Biochemist: The target is the SUF system NifU family Fe-S cluster assembly protein.

Target sequence: MSAPAGFDELQDLYSKVLRDLARNPAHRGRLENATATARGDNPMCGDRVEIFINLDGPRITEAMFTGRGCEISQASAALLTELVRGKSPAEARALGQAVARLARSGERDETSEDLARLSVFSVVKNFPSRVKCATLAWHALDAALAGVKETSSE

Starting minibinder: GEEEMKEFARRFAAQFKTEEDVRKAMRMVRAMINALGPGSKKRAALLSVMQEDLPKVLAEVKAANQ

Backbone model:
């Protein structure tokens, strides 16, 4: 019945860190005249994230998000909008693939500054039902880049 | 604040009885530190725990398990 020893403390510590990541107001909001936008829904927990991007040629020049849900999904969306600026679509998709890998493996990747920051989602290994929370925003980004308006993290 | 975060992180670390578990906790805390901005009081608190408290816990666990 009870969580394993240390689980409540880990969950609370992680929640505090994730809330800080999610609170940057420069990342939250809509973009008027966005080049692409898409919404992702996680039917298991009711999380919803909408991603707005501006592309200028081969580069993402601006990214913003709106949404509601758990701290993991909101922090993931916030980091997405920060890290994909200046990236090509292929580079941004590679970051999303890395989030999924980090969350499932529980192993950090410090081979770049971006990956070191995203390695915060390696802690999700300890909350495996929450892997889809970590990846939701990145699926929405992939849909936006593909010209699809909505996606689900089934 | 910073002292609340340190106390919380110390309680988290105190749950571990093996070197392996303490090292796992250190890896998790490092991942959190790397994600936070340099002005974050939470980052500073976690750095202090990583640099000062967790190595002491690791040494205590090693001594207890010899």
């Amino acid at each position: 019945m009870s969580a394993p020893a240390g689980f409540d403390e880990l969950q609370d510590l992680y929640s505090k860190v994730l809330r800080d990541l999610a609170r940057n107001p420069a990342h939250r909001g809509r973009l008027e005249n966005a080049t692409a936008t898409a919404r992702g829904d996680n039917p298991m927990c009711g999380d919803r994230v909408e991603i707005f991007i501006n592309l200028d040629g081969p580069r993402i020049t601006e990214a913003m998000f709106t949404g509601r849900g758990c701290e993991i999904s909101q922090a993931s969306a916030a980091l997405l909008t920060e890290l994909v600026r200046g990236k090509s679509p292929a580079e941004a998709r590679a970051l999303g693939q890395a989030v999924a890998r980090l969350a499932r493996s529980g192993e950090r990747d410090e081979t770049s500054e971006d990956l070191a920051r995203l390695s915060v989602f390696s802690v999700v290994k300890n909350f495996p039902s929450r892997v889809k929370c970590a990846t939701l925003a990145w699926h929405a980004l992939d849909a936006a880049l593909a010209g699809v308006k909505e996606t689900s993290s089934e | 604040g910073e002292e609340e975060m340190k106390e919380f992180a110390r309680r988290f670390a105190a749950q571990f009885k093996t070197e392996e578990d303490v090292r796992k906790a250190m890896r998790m805390v490092r991942a959190m530190i790397n994600a936070l901005g340099p002005g974050s009081k939470k980052r500073a608190a976690l750095l202090s725990v990583m640099q000062e408290d967790l190595p002491k816990v690791l040494a205590e666990v090693k001594a207890a398990n010899q």

Structural biologist: All the structures and outcomes we discuss are computed predictions, not experimental measurements.

Biochemist: What does Arg11Lys/Ala31Ile do to the binder?

Structural biologist: Arg11, in helix 1, forms a salt bridge with target Glu9, and Ala31, in helix 2, touches target Arg108. Predicted affinity is about unchanged, so the start remains the working design. Lys11 only grazes Glu9, while Ile31 meets target Val120 and Val123. A loss and a gain may cancel.

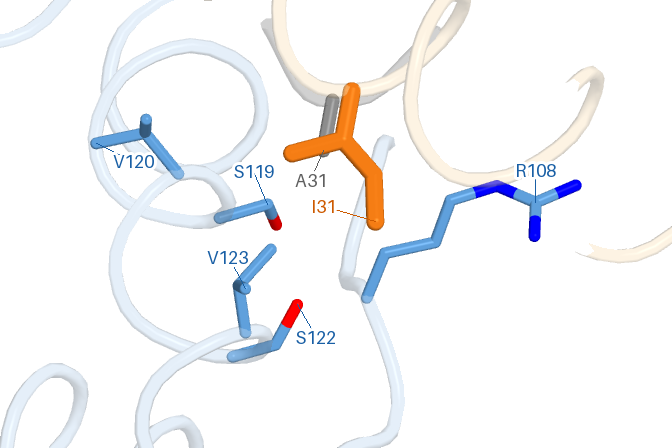
Ala31Ile near target Arg108, Val120 and Val123, with the old side chain gray, the new one orange and target residues blue. Here and below, any dashes link polar atoms that lie close in one sampled model; the description keeps to bonds found in a majority of the models.

Biochemist: What about Met32Tyr?

Structural biologist: Met32, in helix 2, nestles against target Leu13, Tyr14, Val17 and Val123. The change is predicted to destabilize the complex greatly. No reliable binding arrangement emerges, perhaps because a rigid ring cannot fit where flexible methionine does.

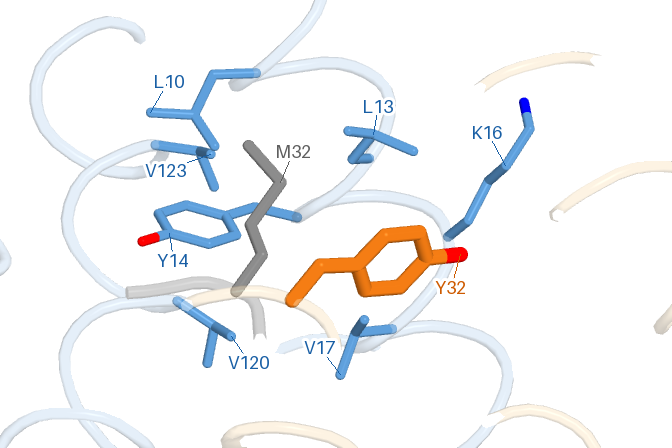
Met32Tyr with target Leu13, Tyr14, Val17 and Val123.

Biochemist: And Ile33Leu, next door?

Structural biologist: Ile33 makes no lasting contact with the target. Predicted affinity decreases. Leucine makes none either, so the contacts don't explain it.

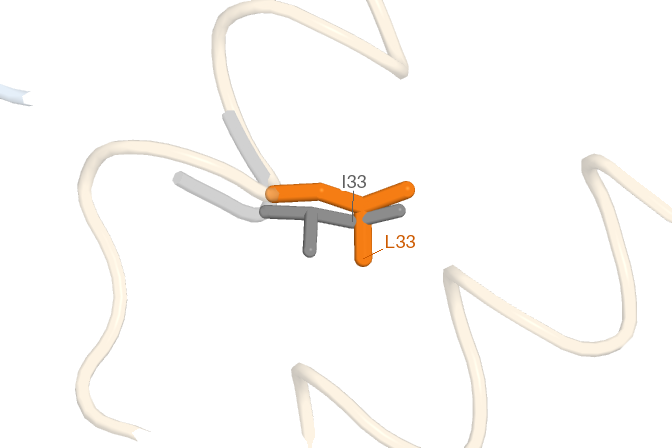
Ile33Leu, with no target residue near enough to draw.

Biochemist: How does Met28Gln fare?

Structural biologist: Met28, in helix 2, lies against target Leu10 and Val123. This design is predicted to bind more weakly. Glutamine keeps Leu10 but loses Val123, and the helix also loses contacts with target Arg108 and Asn126. A polar amide probably suits this greasy patch poorly.

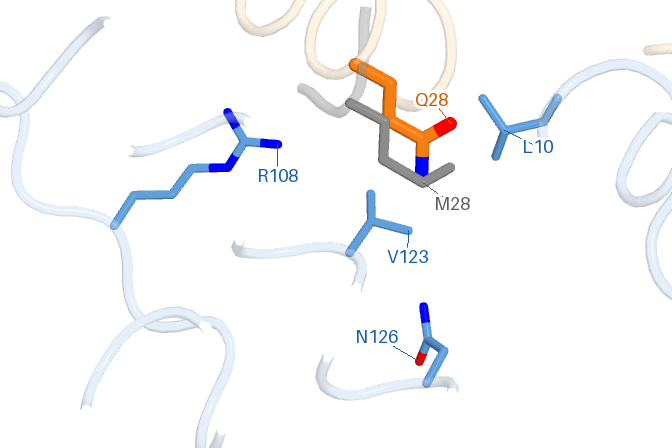
Met28Gln with target Leu10 and Val123.

Biochemist: What happens with Ala31Gln/Lys42Glu?

Structural biologist: Ala31 touches target Arg108, while Lys42, in helix 3, rests against target Lys16 and pairs with target Asp20. The design performs about the same in silico and isn't kept. The binder shifts: Gln31 hydrogen-bonds to target Tyr14, Ser122 and the Ser119 backbone, while Glu42 disengages and binder Arg11 loses its salt bridge. The new bonds may offset those losses.

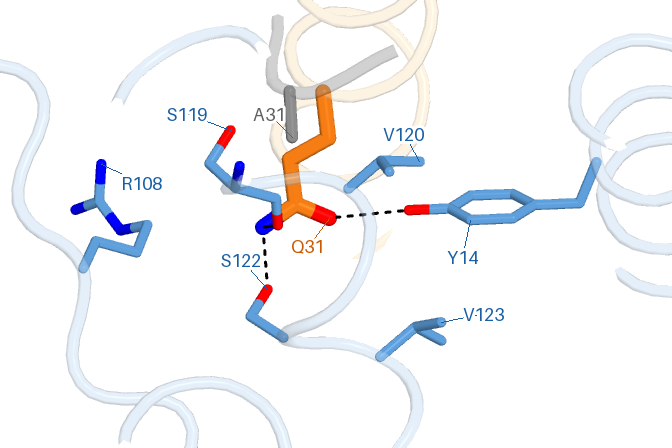
Ala31Gln with target Tyr14, Ser119 and Ser122.

Biochemist: And Met5Gln?

Structural biologist: Met5, in helix 1, touches target Leu13 and Lys16. Predicted affinity holds about level, and methionine stays. Glutamine makes no consistent contact, suggesting that this position contributes little.

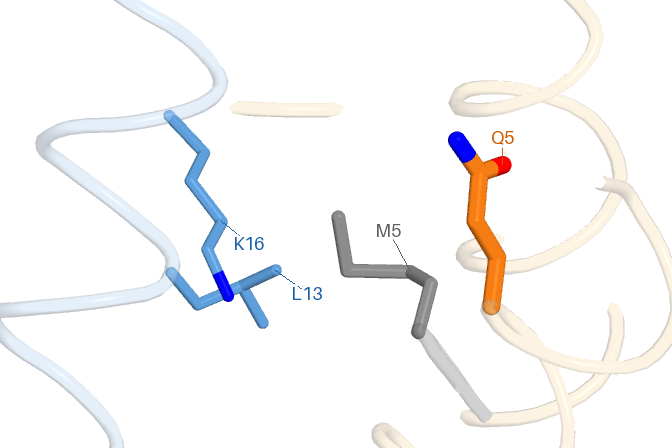
Met5Gln with target Leu13 and Lys16.

Biochemist: What does Ala31Leu do?

Structural biologist: Alanine reaches only target Arg108. The change is expected to enhance affinity and enters the working design. Leu31 keeps Arg108 and adds target Ser119 and Val120; elsewhere, binder Phe16 gains target Gly6 and Phe7, though some other contacts go. Leucine probably fills space that alanine leaves empty. Isoleucine and glutamine also reach further, so either their shape and chemistry or their accompanying changes may hold them back.

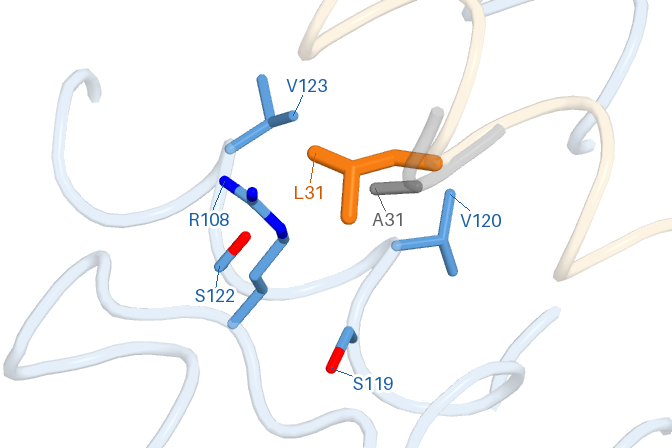
Ala31Leu with target Arg108, Ser119 and Val120.

Biochemist: What about Phe12Trp/Val49Phe?

Structural biologist: Phe12, in helix 1, covers target Gly6, Glu9 and Leu10; Val49, in helix 3, has no regular target partner. The pair is predicted to stabilize the complex, and both are carried forward. Trp12 touches Glu9 and Leu10, while Phe49 stays off the interface. The broader indole may cover the target better, or Phe49 may firm up the binder, but neither can be credited alone.

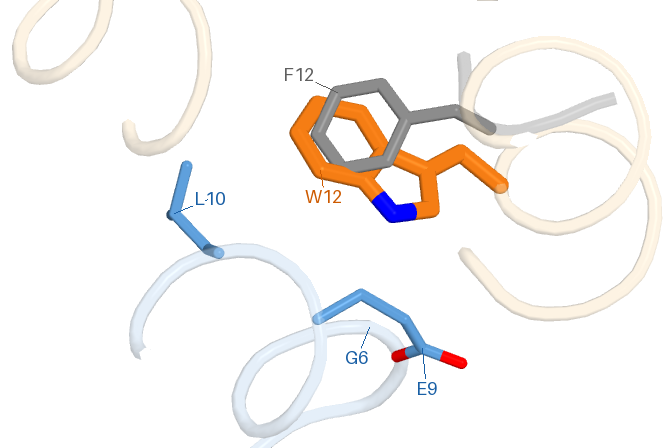
Phe12Trp with target Gly6, Glu9 and Leu10.

Biochemist: How does Leu36Met compare?

Structural biologist: Leu36, in the loop after helix 2, now contacts target Val17 and Leu21. The design underperforms in silico. Methionine retains only Val17, so branched leucine seems to fit this hydrophobic spot better.

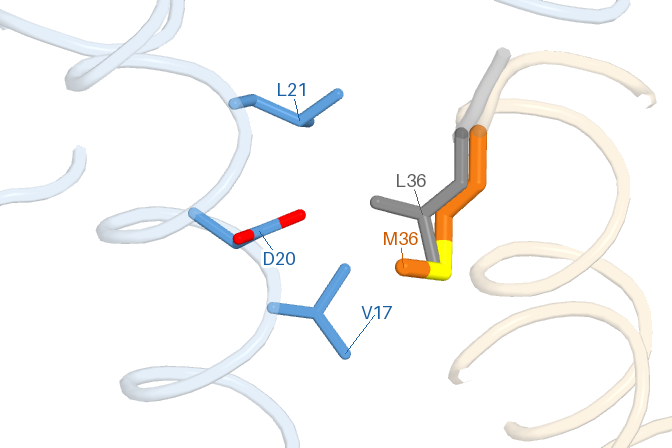
Leu36Met with target Val17, Asp20 and Leu21.

Biochemist: And Gln15Phe/Met32Gln?

Structural biologist: Gln15, in helix 1, hydrogen-bonds to the backbone of target Gly6, and Met32 sits against target Leu13, Tyr14 and Val17. Predicted affinity decreases sharply, and the binder cannot be placed reliably. Given Met32Tyr, I suspect the loss of methionine, but phenylalanine also cannot make Gln15's hydrogen bond.

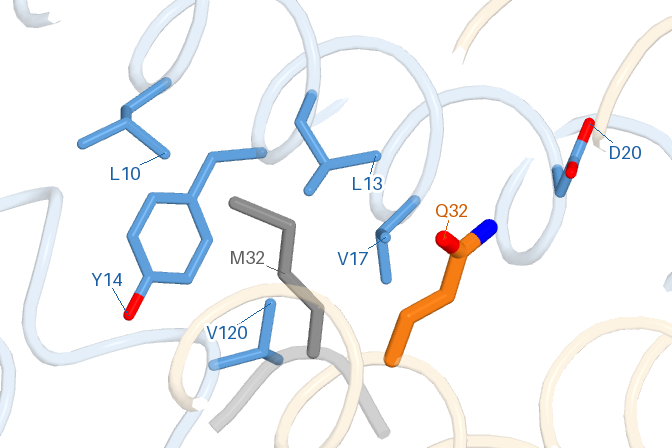
Met32Gln with target Leu13, Tyr14 and Val17.

Biochemist: What does Gln15Asn do?

Structural biologist: It replaces that same partner of the target's Gly6 backbone. Predicted binding is much the same, and glutamine stays. The shorter asparagine loses the bond and just brushes target Ala5, while binder Trp12 picks up Gly6. The bond appears dispensable.

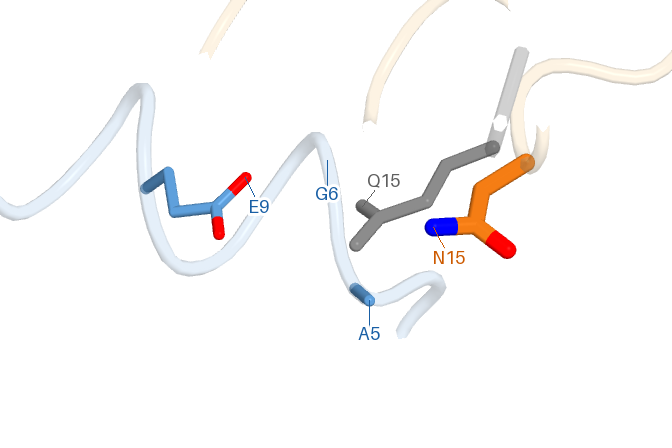
Gln15Asn with target Ala5, Gly6 and Glu9.

Biochemist: What about Asp21Trp?

Structural biologist: Asp21, in helix 2, has no persistent target contact. The complex is predicted to be about as stable as before, so the change isn't kept. Tryptophan reaches target Ala3, Pro4 and Phe7, but this end of the chain may be too flexible to reward extra contact.

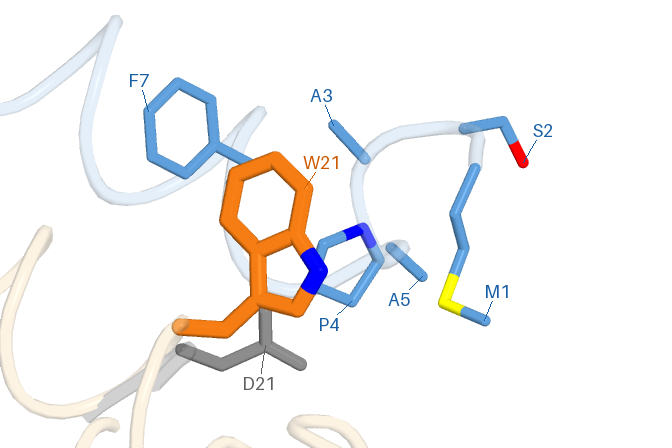
Asp21Trp with target Ala3, Pro4 and Phe7.

Biochemist: And Glu4Gln?

Structural biologist: Glu4, in helix 1, forms a salt bridge with target Lys16. Expected affinity hardly moves, and glutamate stays. Glutamine only skims Lys16, so the bridge is probably worth little, as is common on exposed surfaces.

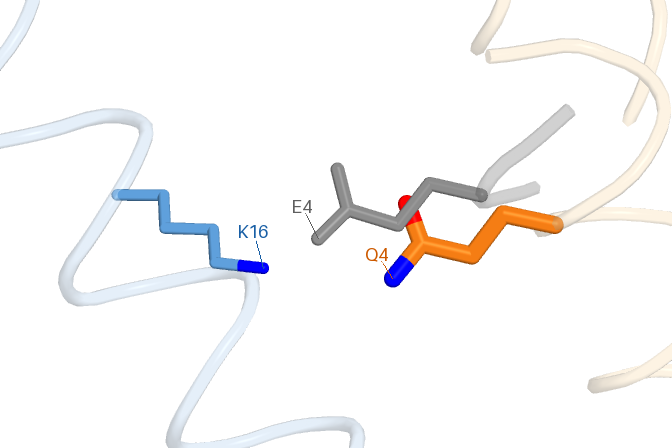
Glu4Gln with target Lys16.

Biochemist: How does Val22Ile/Lys42Glu fare?

Structural biologist: Val22, in helix 2, is off the interface, while Lys42 touches target Val17 and pairs with target Asp20. The design is predicted to bind far more weakly. Ile22 gains no contact, Glu42 puts negative charge beside Asp20, and binder Arg11 loses its bridge. Repulsion is plausible; in the earlier Glu42 design, the shift and Gln31's bonds may mask the cost. Ile22 could also contribute.

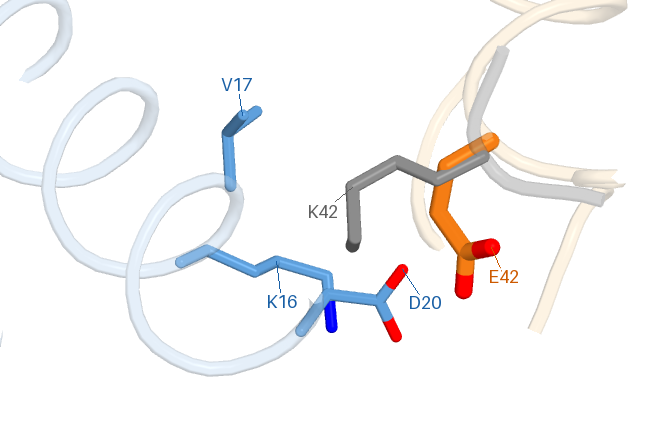
Lys42Glu with target Lys16, Val17 and Asp20.

Biochemist: And Lys42Arg?

Structural biologist: Lysine again starts against target Val17 and Asp20. Predicted affinity increases, and Arg42 joins the working design. It keeps both contacts, including the salt bridge, and also lies along target Lys16 despite their like charges. Its broad guanidinium group probably adds contact surface while still pairing with Asp20.

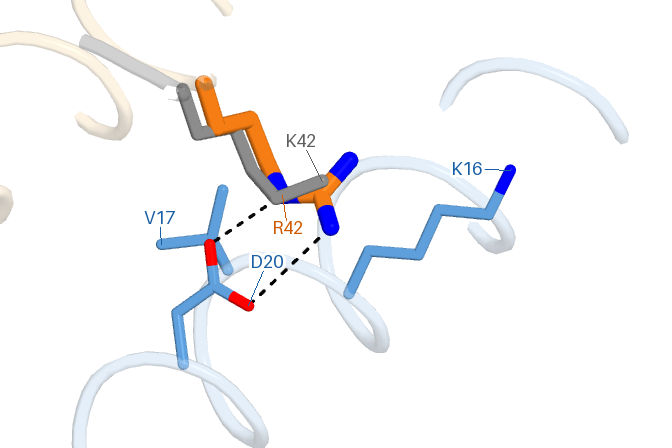
Lys42Arg with target Lys16, Val17 and Asp20.

Biochemist: What happens with Val22Ile/Arg27Glu?

Structural biologist: Val22 has no target partner, and Arg27, also in helix 2, leans on target Arg108, although both are positive. The pair is expected to reduce affinity. Glu27 forms a salt bridge with Arg108 but sits near negative target Glu110, and binder Leu31 loses Arg108. That trade may be unfavorable, or the fault may lie with Ile22, which is still off the interface and never appears alone.

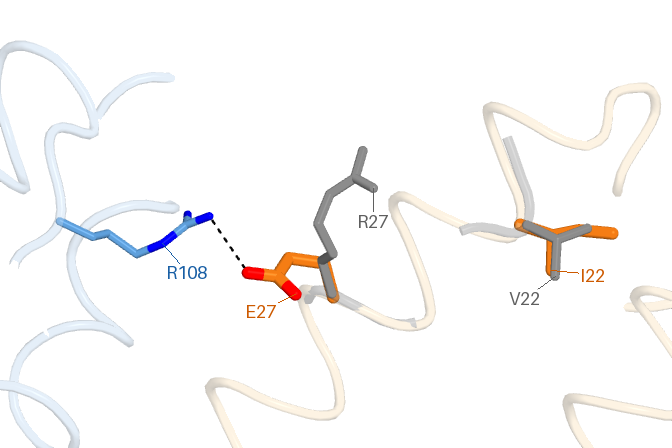
Val22Ile/Arg27Glu with target Arg108.

Biochemist: What about Gly1Ser?

Structural biologist: Gly1, at the binder's tip, doesn't engage the target. The design underperforms in silico. Serine doesn't engage it either, though binder Glu4 loses target Lys16 and binder Trp12 loses target Gly6. The Glu4 bridge seems expendable, so the cause is unclear.

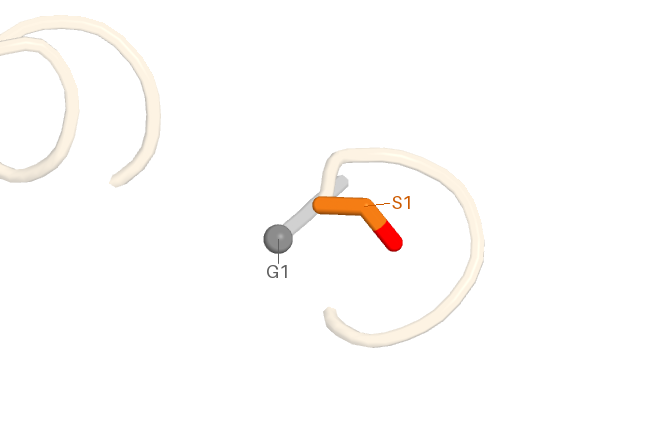
Gly1Ser, with no target residue near enough to draw.

Biochemist: Which design comes out best overall?

Structural biologist: The one carrying Phe12Trp/Ala31Leu/Lys42Arg/Val49Phe. It is predicted to bind far more tightly than the start, with a confidently modelled interface.

Final sequence: GEEEMKEFARRWAAQFKTEEDVRKAMRMVRLMINALGPGSKRRAALLSFMQEDLPKVLAEVKAANQ

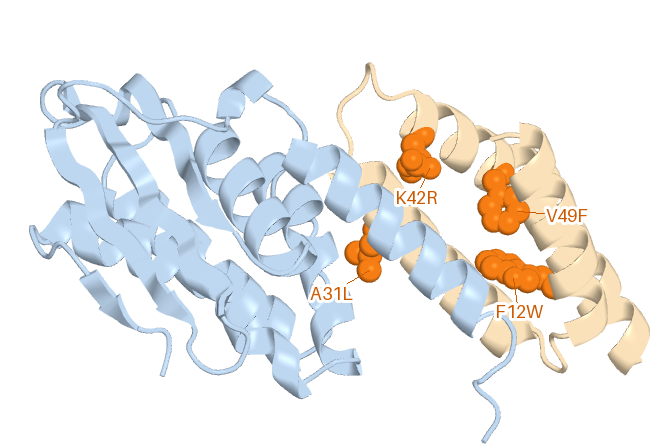
The final complex, with the target pale blue, the binder pale orange and side chains that differ from the start as orange spheres.

Biochemist: So what does this target want from a binder?

Structural biologist: The predictions favor hydrophobic cover for target Leu10, Leu13, Tyr14, Val17, Leu21 and Val123. On the binder, that means methionine at 28 and especially 32, and leucine at 36, with Phe8 and Leu46 also meeting Leu13. They favor leucine at 31, against target Arg108 and Ser119, and a positive side chain at 42, preferably arginine, facing target Asp20. Binder Trp12 and Phe49 are favored as a pair.

They argue against glutamine at 28, tyrosine at 32 and methionine at 36, and probably against glutamine at 32 and negative charge at 42. Extra contact with the target's N-terminus brings no clear predicted gain, and positions off the interface, such as binder Gly1 and Ile33, aren't automatically free to change.